# Tuning an antibody interface against a Bacillales receiver domain

The target is a cyclic-phosphate processing receiver domain-containing protein from Bacillales: MEQRNIFLDDVRPSPDDHILVTTAEDCMLLLKENLPVYHLSLDHDLGSKHTNGFEVVLFLLKNKTFPKRITIHSANAPAGKKMYNHLIDAKRAGVLPAHVKVFHRPLPIRFP

The starting binder is an antibody Fv with these heavy and light chains: VH: QVQLVQSGAEVKKPGASVKVSCKAFGYTFTYRPIHWVRQAPGQGLEWVGWIFLISGRTNYAQKFQGRVTMTRDTSISTAYMELSRLRSDDTAVYYCARPEGMGNYIAIWGQGTMVTVSS VL: DIQMTQSPSSVSASVGDRVTIACRASESIGRFLNWYQQRPGKAPQLLIYAASKLQSGVPSRFSGSGSGTDFTLTINSLQPEDFATYYCQQRYKLSRTFGGGTKLEIK

Modelled complex:
Amino acid sequence: MEQRNIFLDDVRPSPDDHILVTTAEDCMLLLKENLPVYHLSLDHDLGSKHTNGFEVVLFLLKNKTFPKRITIHSANAPAGKKMYNHLIDAKRAGVLPAHVKVFHRPLPIRFP
Amino acid sequence: QVQLVQSGAEVKKPGASVKVSCKAFGYTFTYRPIHWVRQAPGQGLEWVGWIFLISGRTNYAQKFQGRVTMTRDTSISTAYMELSRLRSDDTAVYYCARPEGMGNYIAIWGQGTMVTVSS
Amino acid sequence: DIQMTQSPSSVSASVGDRVTIACRASESIGRFLNWYQQRPGKAPQLLIYAASKLQSGVPSRFSGSGSGTDFTLTINSLQPEDFATYYCQQRYKLSRTFGGGTKLEIK
Repeated sequence: MEQRNIFLDDVRPSPDDHILVTTAEDCMLLLKENLPVYHLSLDHDLGSKHTNGFEVVLFLLKNKTFPKRITIHSANAPAGKKMYNHLIDAKRAGVLPAHVKVFHRPLPIRFP
Repeated sequence: QVQLVQSGAEVKKPGASVKVSCKAFGYTFTYRPIHWVRQAPGQGLEWVGWIFLISGRTNYAQKFQGRVTMTRDTSISTAYMELSRLRSDDTAVYYCARPEGMGNYIAIWGQGTMVTVSS
Repeated sequence: DIQMTQSPSSVSASVGDRVTIACRASESIGRFLNWYQQRPGKAPQLLIYAASKLQSGVPSRFSGSGSGTDFTLTINSLQPEDFATYYCQQRYKLSRTFGGGTKLEIK
């Protein structure tokens, strides 16, 4: 079993079965590894002035790196919705494969 | 088999620095963080910090801010913890440790490195 | 950093007894709490994660409960090999903290 689950958040603890990354840069470094990712859960606001979770969405689409499941868990509802809609638009355009499941679950406390 | 092997015991004088190494075997080194935990003789466990190995990003306990530096060398699968301006109350066994499997709980521990600080 | 307070600091008990160890967090940590066992001269070993889930290979006589700020570790039918010190540890914040430990002495 070599599937990875990745949780991008600079504040909240990760689920027990997710690798925690706290920056978009670290998330993208981990995604560049040639190993399958099952679930990727993304926050938007990461405490960085330069990058946020939206950069990871752009990375996925540009590099055609597609987890089976993508969750947007950001409590920043406008930014989270923008990330979600971008992925849904990509799916309708055939850029994101149809089998990739995309969820928008903004959780101040609960993880989806 | 997953294993963490630490450098040997150190004896230091107050004011010096110590650098403890932790070499990883049996897994892809960069996929897991390394935690450092210490235990003074007869005392409890104290979390020092962790390093996320793919980037070198660190998080330190407030008590150690400004005195501890954690690094890694991915080419030899080795993490390091350096503690500066040593005091006698830094005398402890220092453990490196990592999460097991995909989990986020420390389960795999090195054998420990005794650091003795005496005048 | 989150403070973790364990009680009692030590306990003496007989083989077969039921022992309960308490751990309190200075703020709510949900269920992000682990329990460790440390035998003399050995590195700690994980017993329980996520407040109540047993690590692989841990006997069923160990159990954990609680959420928020108040947690307990229970050992039913104490065995001689359970002589050790027990630590709780929170992983709610990136800066982890351990409790002060509870030393279990077997009579």

The site has a helical face, where target Asp26 lies beside Leu29, Leu30 and Glu33, a strand carrying Ile19, Leu20 and Val21, and a loop running from Pro13 to His18. CDR-H1 and CDR-H2 cover the helical side, while CDR-H3 and the light chain meet the loop. Residues are numbered sequentially along each chain, and antibody residues are labelled heavy or light.

All structures and changes in binding here come from computation, not from experiment. Each step mutates the template, the best design so far, and is compared with it.

## CDR-H2, CDR-H1 and the light chain

Step 1, heavy R57T in CDR-H2, is predicted to destabilize the complex. Arginine forms a salt bridge with target Asp26, and both hydrogen-bonds to and rests against Thr23. The short, neutral threonine offers only a hydrogen bond to Asp26, apparently a poor exchange for that charge and reach.

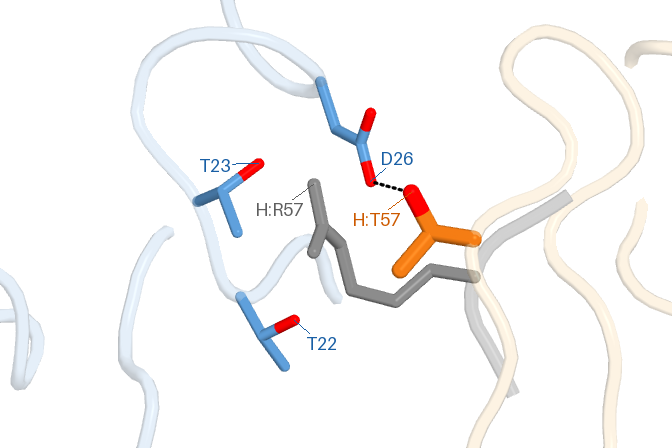
Heavy R57T beside target Thr22, Thr23 and Asp26, with the old side chain gray, the new one orange and target residues blue. Dashes in these pictures mark polar contacts in a single prediction; the description keeps to bonds found in a majority of the models.

With heavy R32W in CDR-H1, step 2 ranks worse. Arginine only grazes target Ile19, and tryptophan finds no lasting partner. In CDR-H3, heavy Met102 gains contact with target His18, while heavy Asn104 trades a backbone hydrogen bond with target Asp16 for packing, so the cost may be indirect.

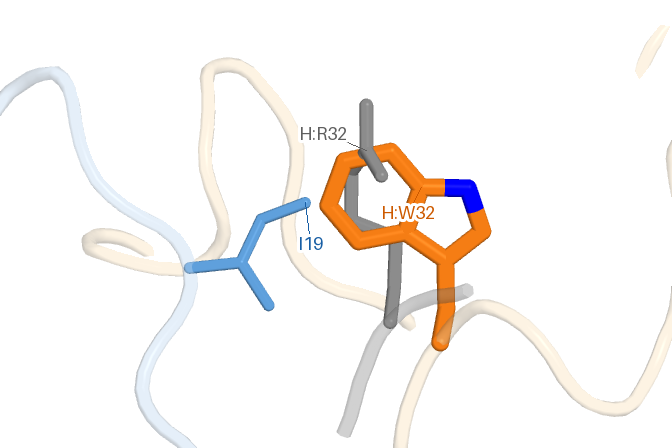
Heavy R32W near target Ile19.

Step 3 combines light F32M in CDR-L1 with light R91H in CDR-L3, and computed binding drops sharply. In the template, light Phe32 lies against target Pro13, while light Arg91 pairs with the charge of target Asp16 and hydrogen-bonds to the Ser14 backbone. The mutant cannot be placed reliably, and this step cannot separate the two mutations.

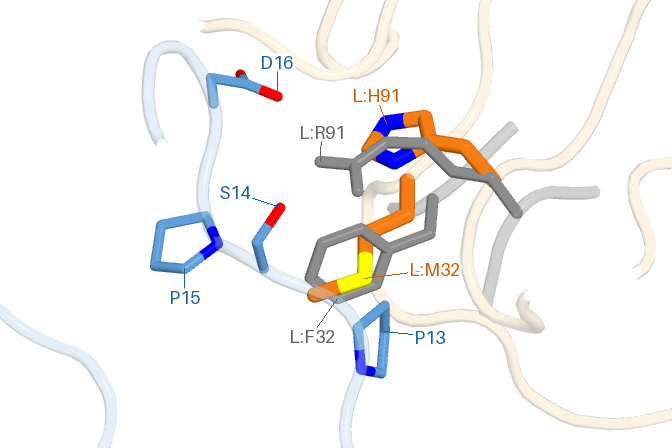
Light F32M and R91H along the target loop from Pro13 to Asp16.

Heavy I54F in CDR-H2 comes out far behind in the prediction at step 4. Isoleucine fits against target Leu29, Leu30 and Glu33. The model settles on no clear arrangement for the mutant, but a rigid ring may be too bulky for this patch of helix.

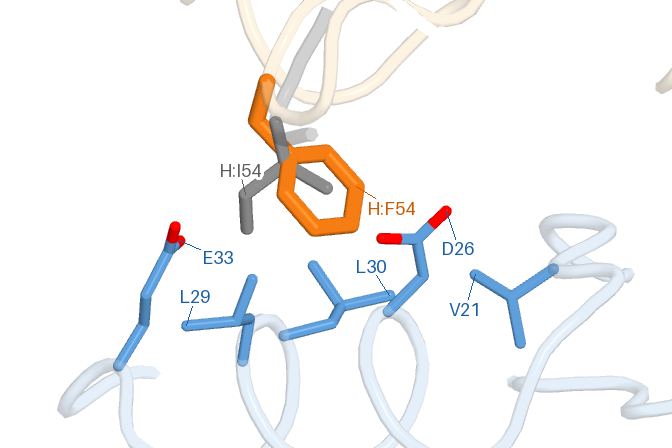
Heavy I54F facing target Asp26, Leu29, Leu30 and Glu33.

In step 5, the CDR-H2 mutant heavy F52Y is predicted to bind more weakly. Phenylalanine touches target Val21 and Asp26. Tyrosine keeps Val21 and adds a hydrogen bond to the Leu20 backbone, but gives up Asp26, and heavy Ile54 loses target Leu30. The new bond seems not to repay the disturbed packing.

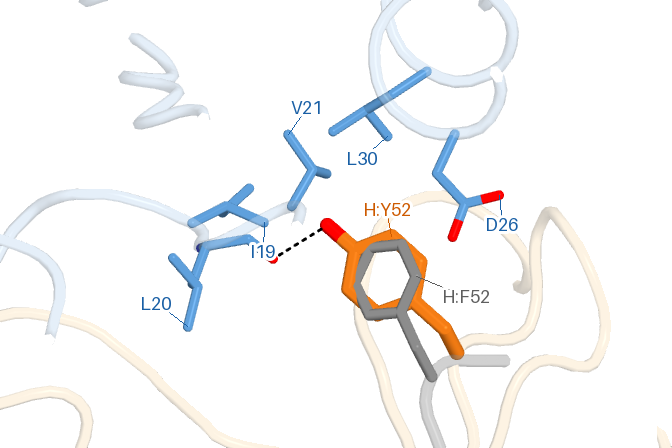
Heavy F52Y among target Leu20, Val21, Asp26 and Leu30.

## CDR-H3 and the light-chain loops

Step 6, heavy M102D in CDR-H3, leaves computed binding about level, and the template stays. Methionine lies against target Arg4 and Asp17. Aspartate forms a salt bridge with Arg4 and touches Ile19, but also sits near the target's negative Glu2. Attraction and repulsion may roughly cancel, a reason to check every neighbor of a new charge.

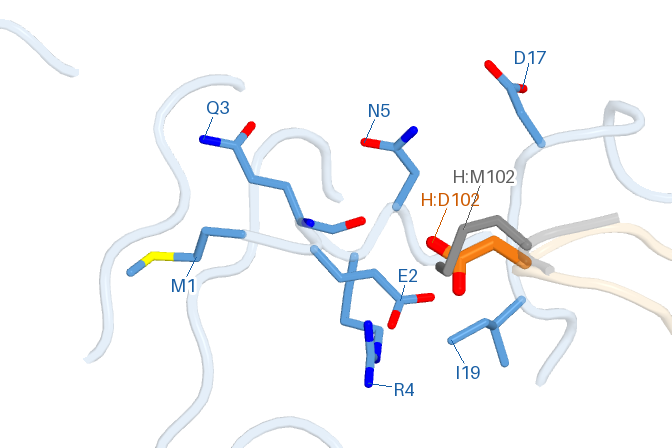
Heavy M102D near target Glu2, Arg4, Asp17 and Ile19.

Step 7 tries light F32M alone, and it ranks far worse. Aromatic rings stack well on proline, and flexible methionine probably cannot replace the flat face that phenylalanine offers target Pro13, though there is no dependable structure to check. This mutation could account for step 3 by itself, leaving the effect of light R91H unknown.

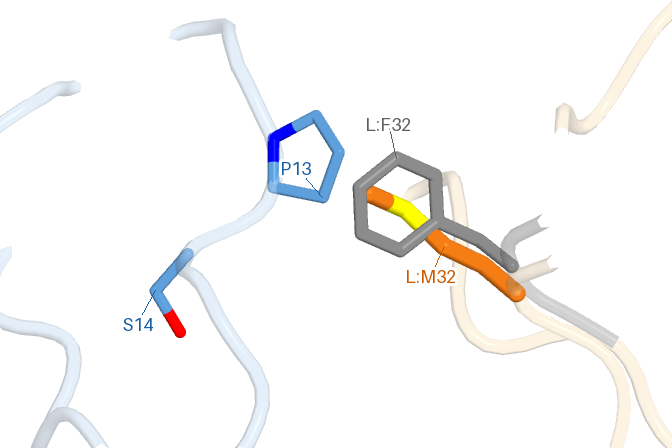
Light F32M beside target Pro13 and Ser14.

Heavy Y105K in CDR-H3 and light R91T, paired in step 8, are predicted to destabilize the complex severely. Heavy Tyr105 only brushes target Asp16, whereas light Arg91 forms a salt bridge to it and bonds to the Ser14 backbone. Losing the arginine is a plausible cause, but the mutant's binding mode is uncertain and neither mutation is isolated.

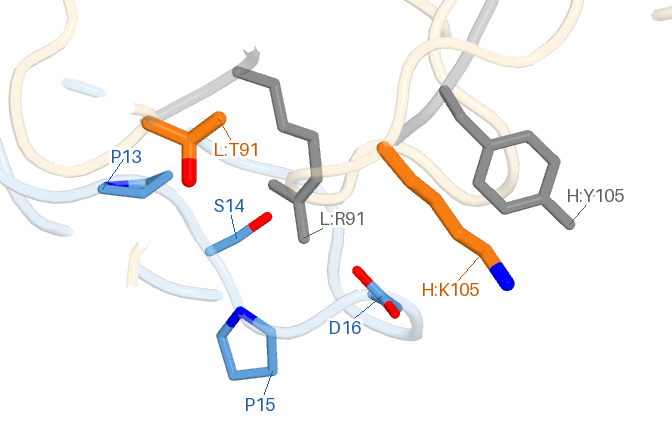
Light R91T and heavy Y105K by target Pro13, Ser14, Pro15 and Asp16.

Computed binding goes down in step 9 with light L94Y in CDR-L3. Leucine contacts target Thr22, and the larger tyrosine reaches Leu20 too. Elsewhere, heavy Thr30 gains a hydrogen bond to target Glu33, and heavy Tyr31 shifts its packing from target Glu33 to Ile19. These contacts do not explain the decline.

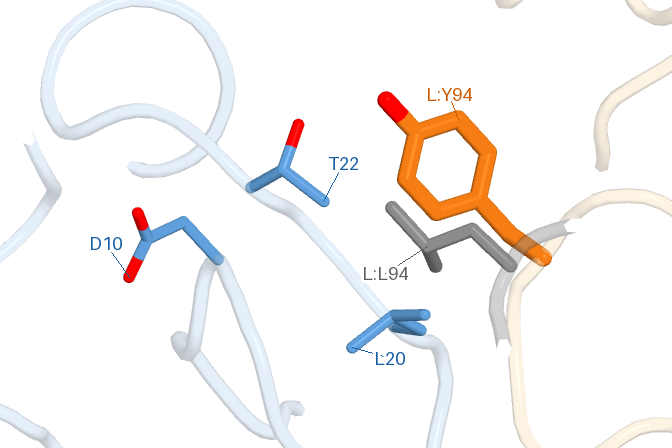
Light L94Y near target Asp10, Leu20 and Thr22.

## Around target Asp26

Step 10 makes heavy S55N in CDR-H2, which ranks far worse. Serine hydrogen-bonds to target Asp26. Asparagine can also donate a hydrogen bond, but its longer amide may not fit the spacing; the mutant yields no trustworthy structure.

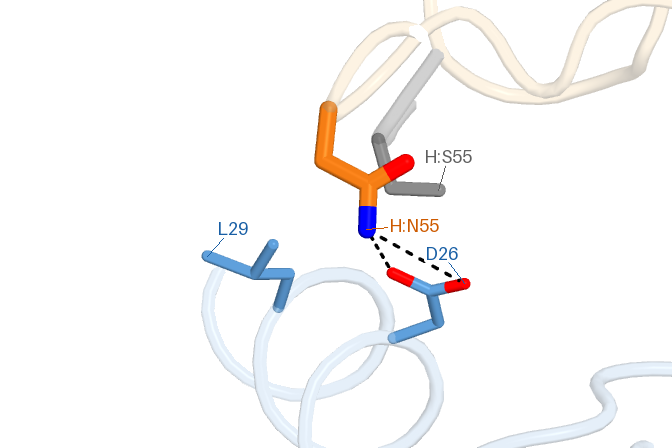
Heavy S55N beside target Asp26 and Leu29.

Heavy S55K, in step 11, is predicted to bind much more weakly. Lysine might in principle replace serine's hydrogen bond to target Asp26 with a salt bridge, yet no clear binding mode emerges. Together, the two replacements suggest that small size matters more here than complementary charge.

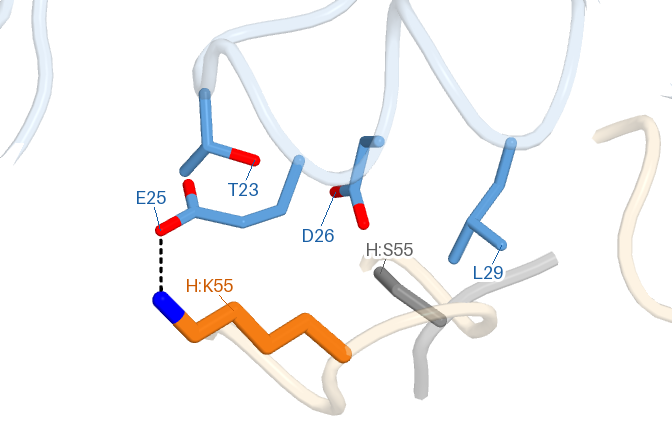
Heavy S55K near target Thr23, Glu25, Asp26 and Leu29.

Step 12 joins heavy R57T to heavy M102F and falls far behind in the prediction. Threonine again keeps only a hydrogen bond to target Asp26. Phenylalanine retains methionine's contact with target Asp17 but leaves Arg4 for His18 and Ile19, while heavy Asn104 loses hydrogen bonds to the target backbone at Asp16 and His18. The loss exceeds that of step 1, so the ring seems to add a cost in this setting.

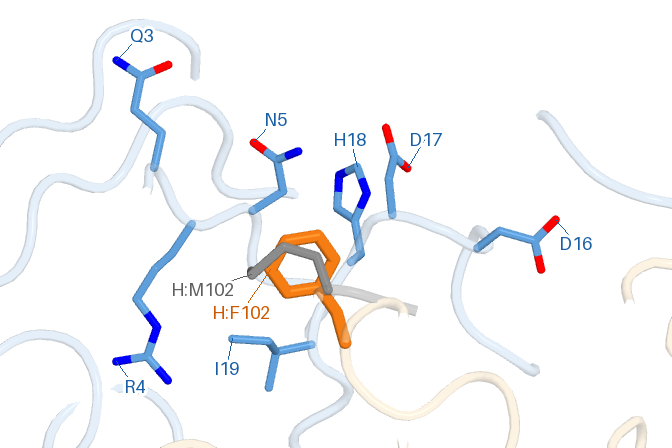
Heavy M102F among target Arg4, Asp17, His18 and Ile19.

In step 13, heavy F52P lowers computed binding steeply. It removes the ring that rests on target Val21 and Asp26, and proline's constrained backbone may also distort CDR-H2. The mutant's position is too uncertain to tell.

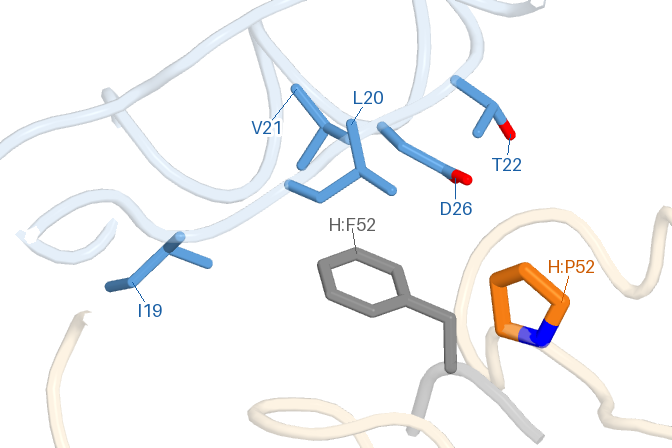
Heavy F52P by target Ile19, Val21 and Asp26.

## The target's strand and its flanks

Step 14, heavy P33Q in CDR-H1, is predicted to stabilize the complex and becomes the template. Proline has no persistent target contact, whereas glutamine hydrogen-bonds to the backbone of target Leu20. Heavy Arg57 also gains packing against target Asp26. Heavy Tyr52 reaches the same residue's backbone in step 5, but glutamine does so without sacrificing packing, which may explain the difference.

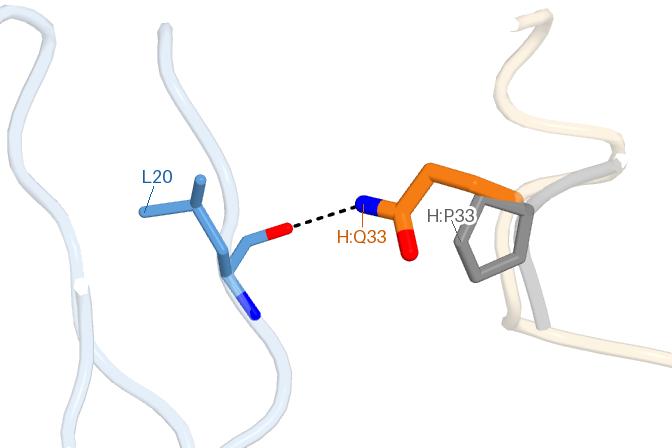
Heavy P33Q beside target Leu20.

Heavy I54L comes out ahead in the prediction at step 15 and is carried forward. Leucine meets the same target residues as isoleucine: Leu29, Leu30 and Glu33. Heavy Tyr105 gains contact with target Asp16, while heavy Asn104 loses its bond to the target Pro15 backbone and light Leu94 leaves target Thr22. The contacts give no clear reason for the gain, though leucine's branching may suit the helix better.

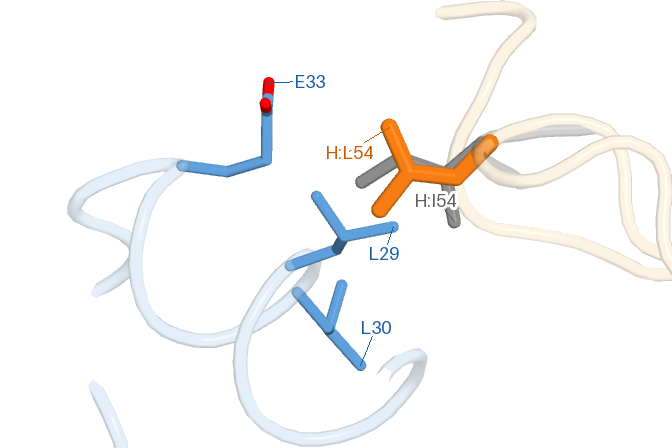
Heavy I54L facing target Leu29, Leu30 and Glu33.

Step 16 pairs heavy R32V with light F32Y; computed binding goes up, and both enter the template. Valine gives up arginine's faint touch on target Ile19, and tyrosine keeps an aromatic ring on target Pro13. Heavy Phe29 now meets target Arg4, and heavy Tyr31 and Phe52 close on target Ile19, although heavy Tyr105 leaves target Asp16. The smaller valine may let its neighbors settle, but neither mutation can be credited alone.

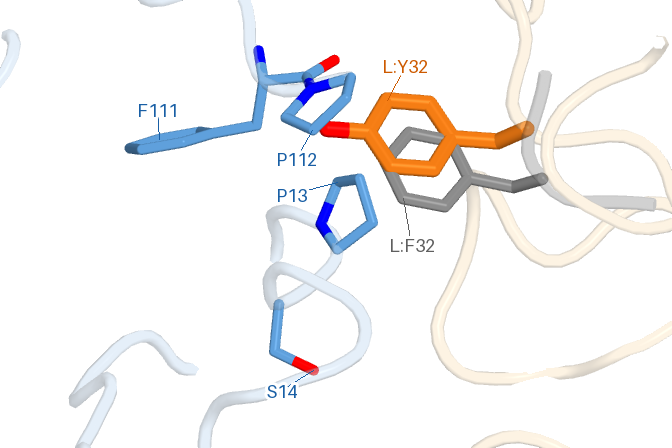
Light F32Y near target Pro13, Ser14, Phe111 and Pro112.

Step 17, heavy Y31M in CDR-H1 with heavy R57S, ranks worse and is set aside. Tyrosine covers target Ile19, Leu30, Glu33 and Leu35 and hydrogen-bonds to Glu33; methionine keeps Leu30 and Leu35 and adds Arg4. Serine hydrogen-bonds to target Asp26 but lacks arginine's salt bridge and its hold on Thr23. Heavy Phe29 also loses target Arg4, and heavy Met102 loses target Asn5 and Asp17. Either mutation could be responsible.

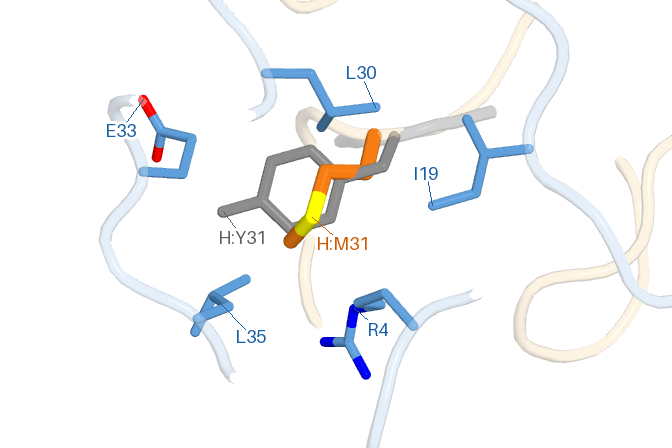
Heavy Y31M among target Arg4, Ile19, Leu30, Glu33 and Leu35.

## The whole interface

The best design is the template from step 16, which carries heavy R32V, P33Q and I54L with light F32Y and is predicted to bind far more tightly than the start: VH: QVQLVQSGAEVKKPGASVKVSCKAFGYTFTYVQIHWVRQAPGQGLEWVGWIFLLSGRTNYAQKFQGRVTMTRDTSISTAYMELSRLRSDDTAVYYCARPEGMGNYIAIWGQGTMVTVSS VL: DIQMTQSPSSVSASVGDRVTIACRASESIGRYLNWYQQRPGKAPQLLIYAASKLQSGVPSRFSGSGSGTDFTLTINSLQPEDFATYYCQQRYKLSRTFGGGTKLEIK

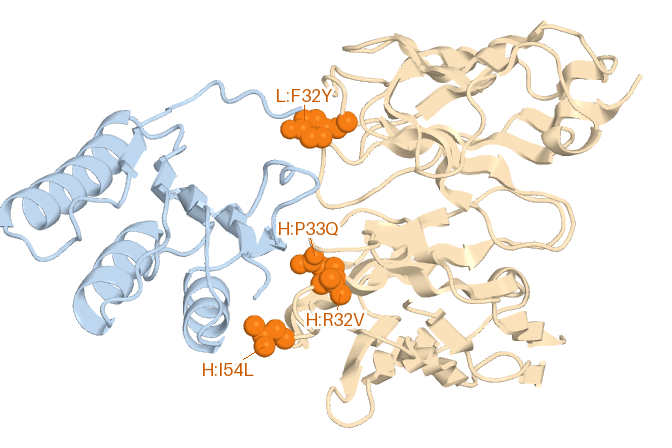
The final complex, with the target pale blue, the binder pale orange and side chains that differ from the start as orange spheres.

On the target's helical side, the predictions favor a long, positive arginine at heavy 57 and a small serine at heavy 55, both engaging target Asp26. Beside them, they favor phenylalanine at heavy 52 and an aliphatic side chain, preferably leucine, at heavy 54, with heavy Tyr31 retained over target Glu33. Along the strand, they favor glutamine at heavy 33 bonding to the target Leu20 backbone. At the loop, they favor an aromatic light 32 against target Pro13. Light Arg91 looks worth keeping opposite target Asp16, although it is never changed alone.

The predictions disfavor a ring at heavy 54, longer side chains at heavy 55, a short neutral one at heavy 57, tyrosine or proline at heavy 52, and methionine at light 32. Aromatic bulk also fares poorly at heavy 32, light 94 and probably heavy 102. A new contact appears most useful when it leaves the fit around target Asp26 and Pro13 intact.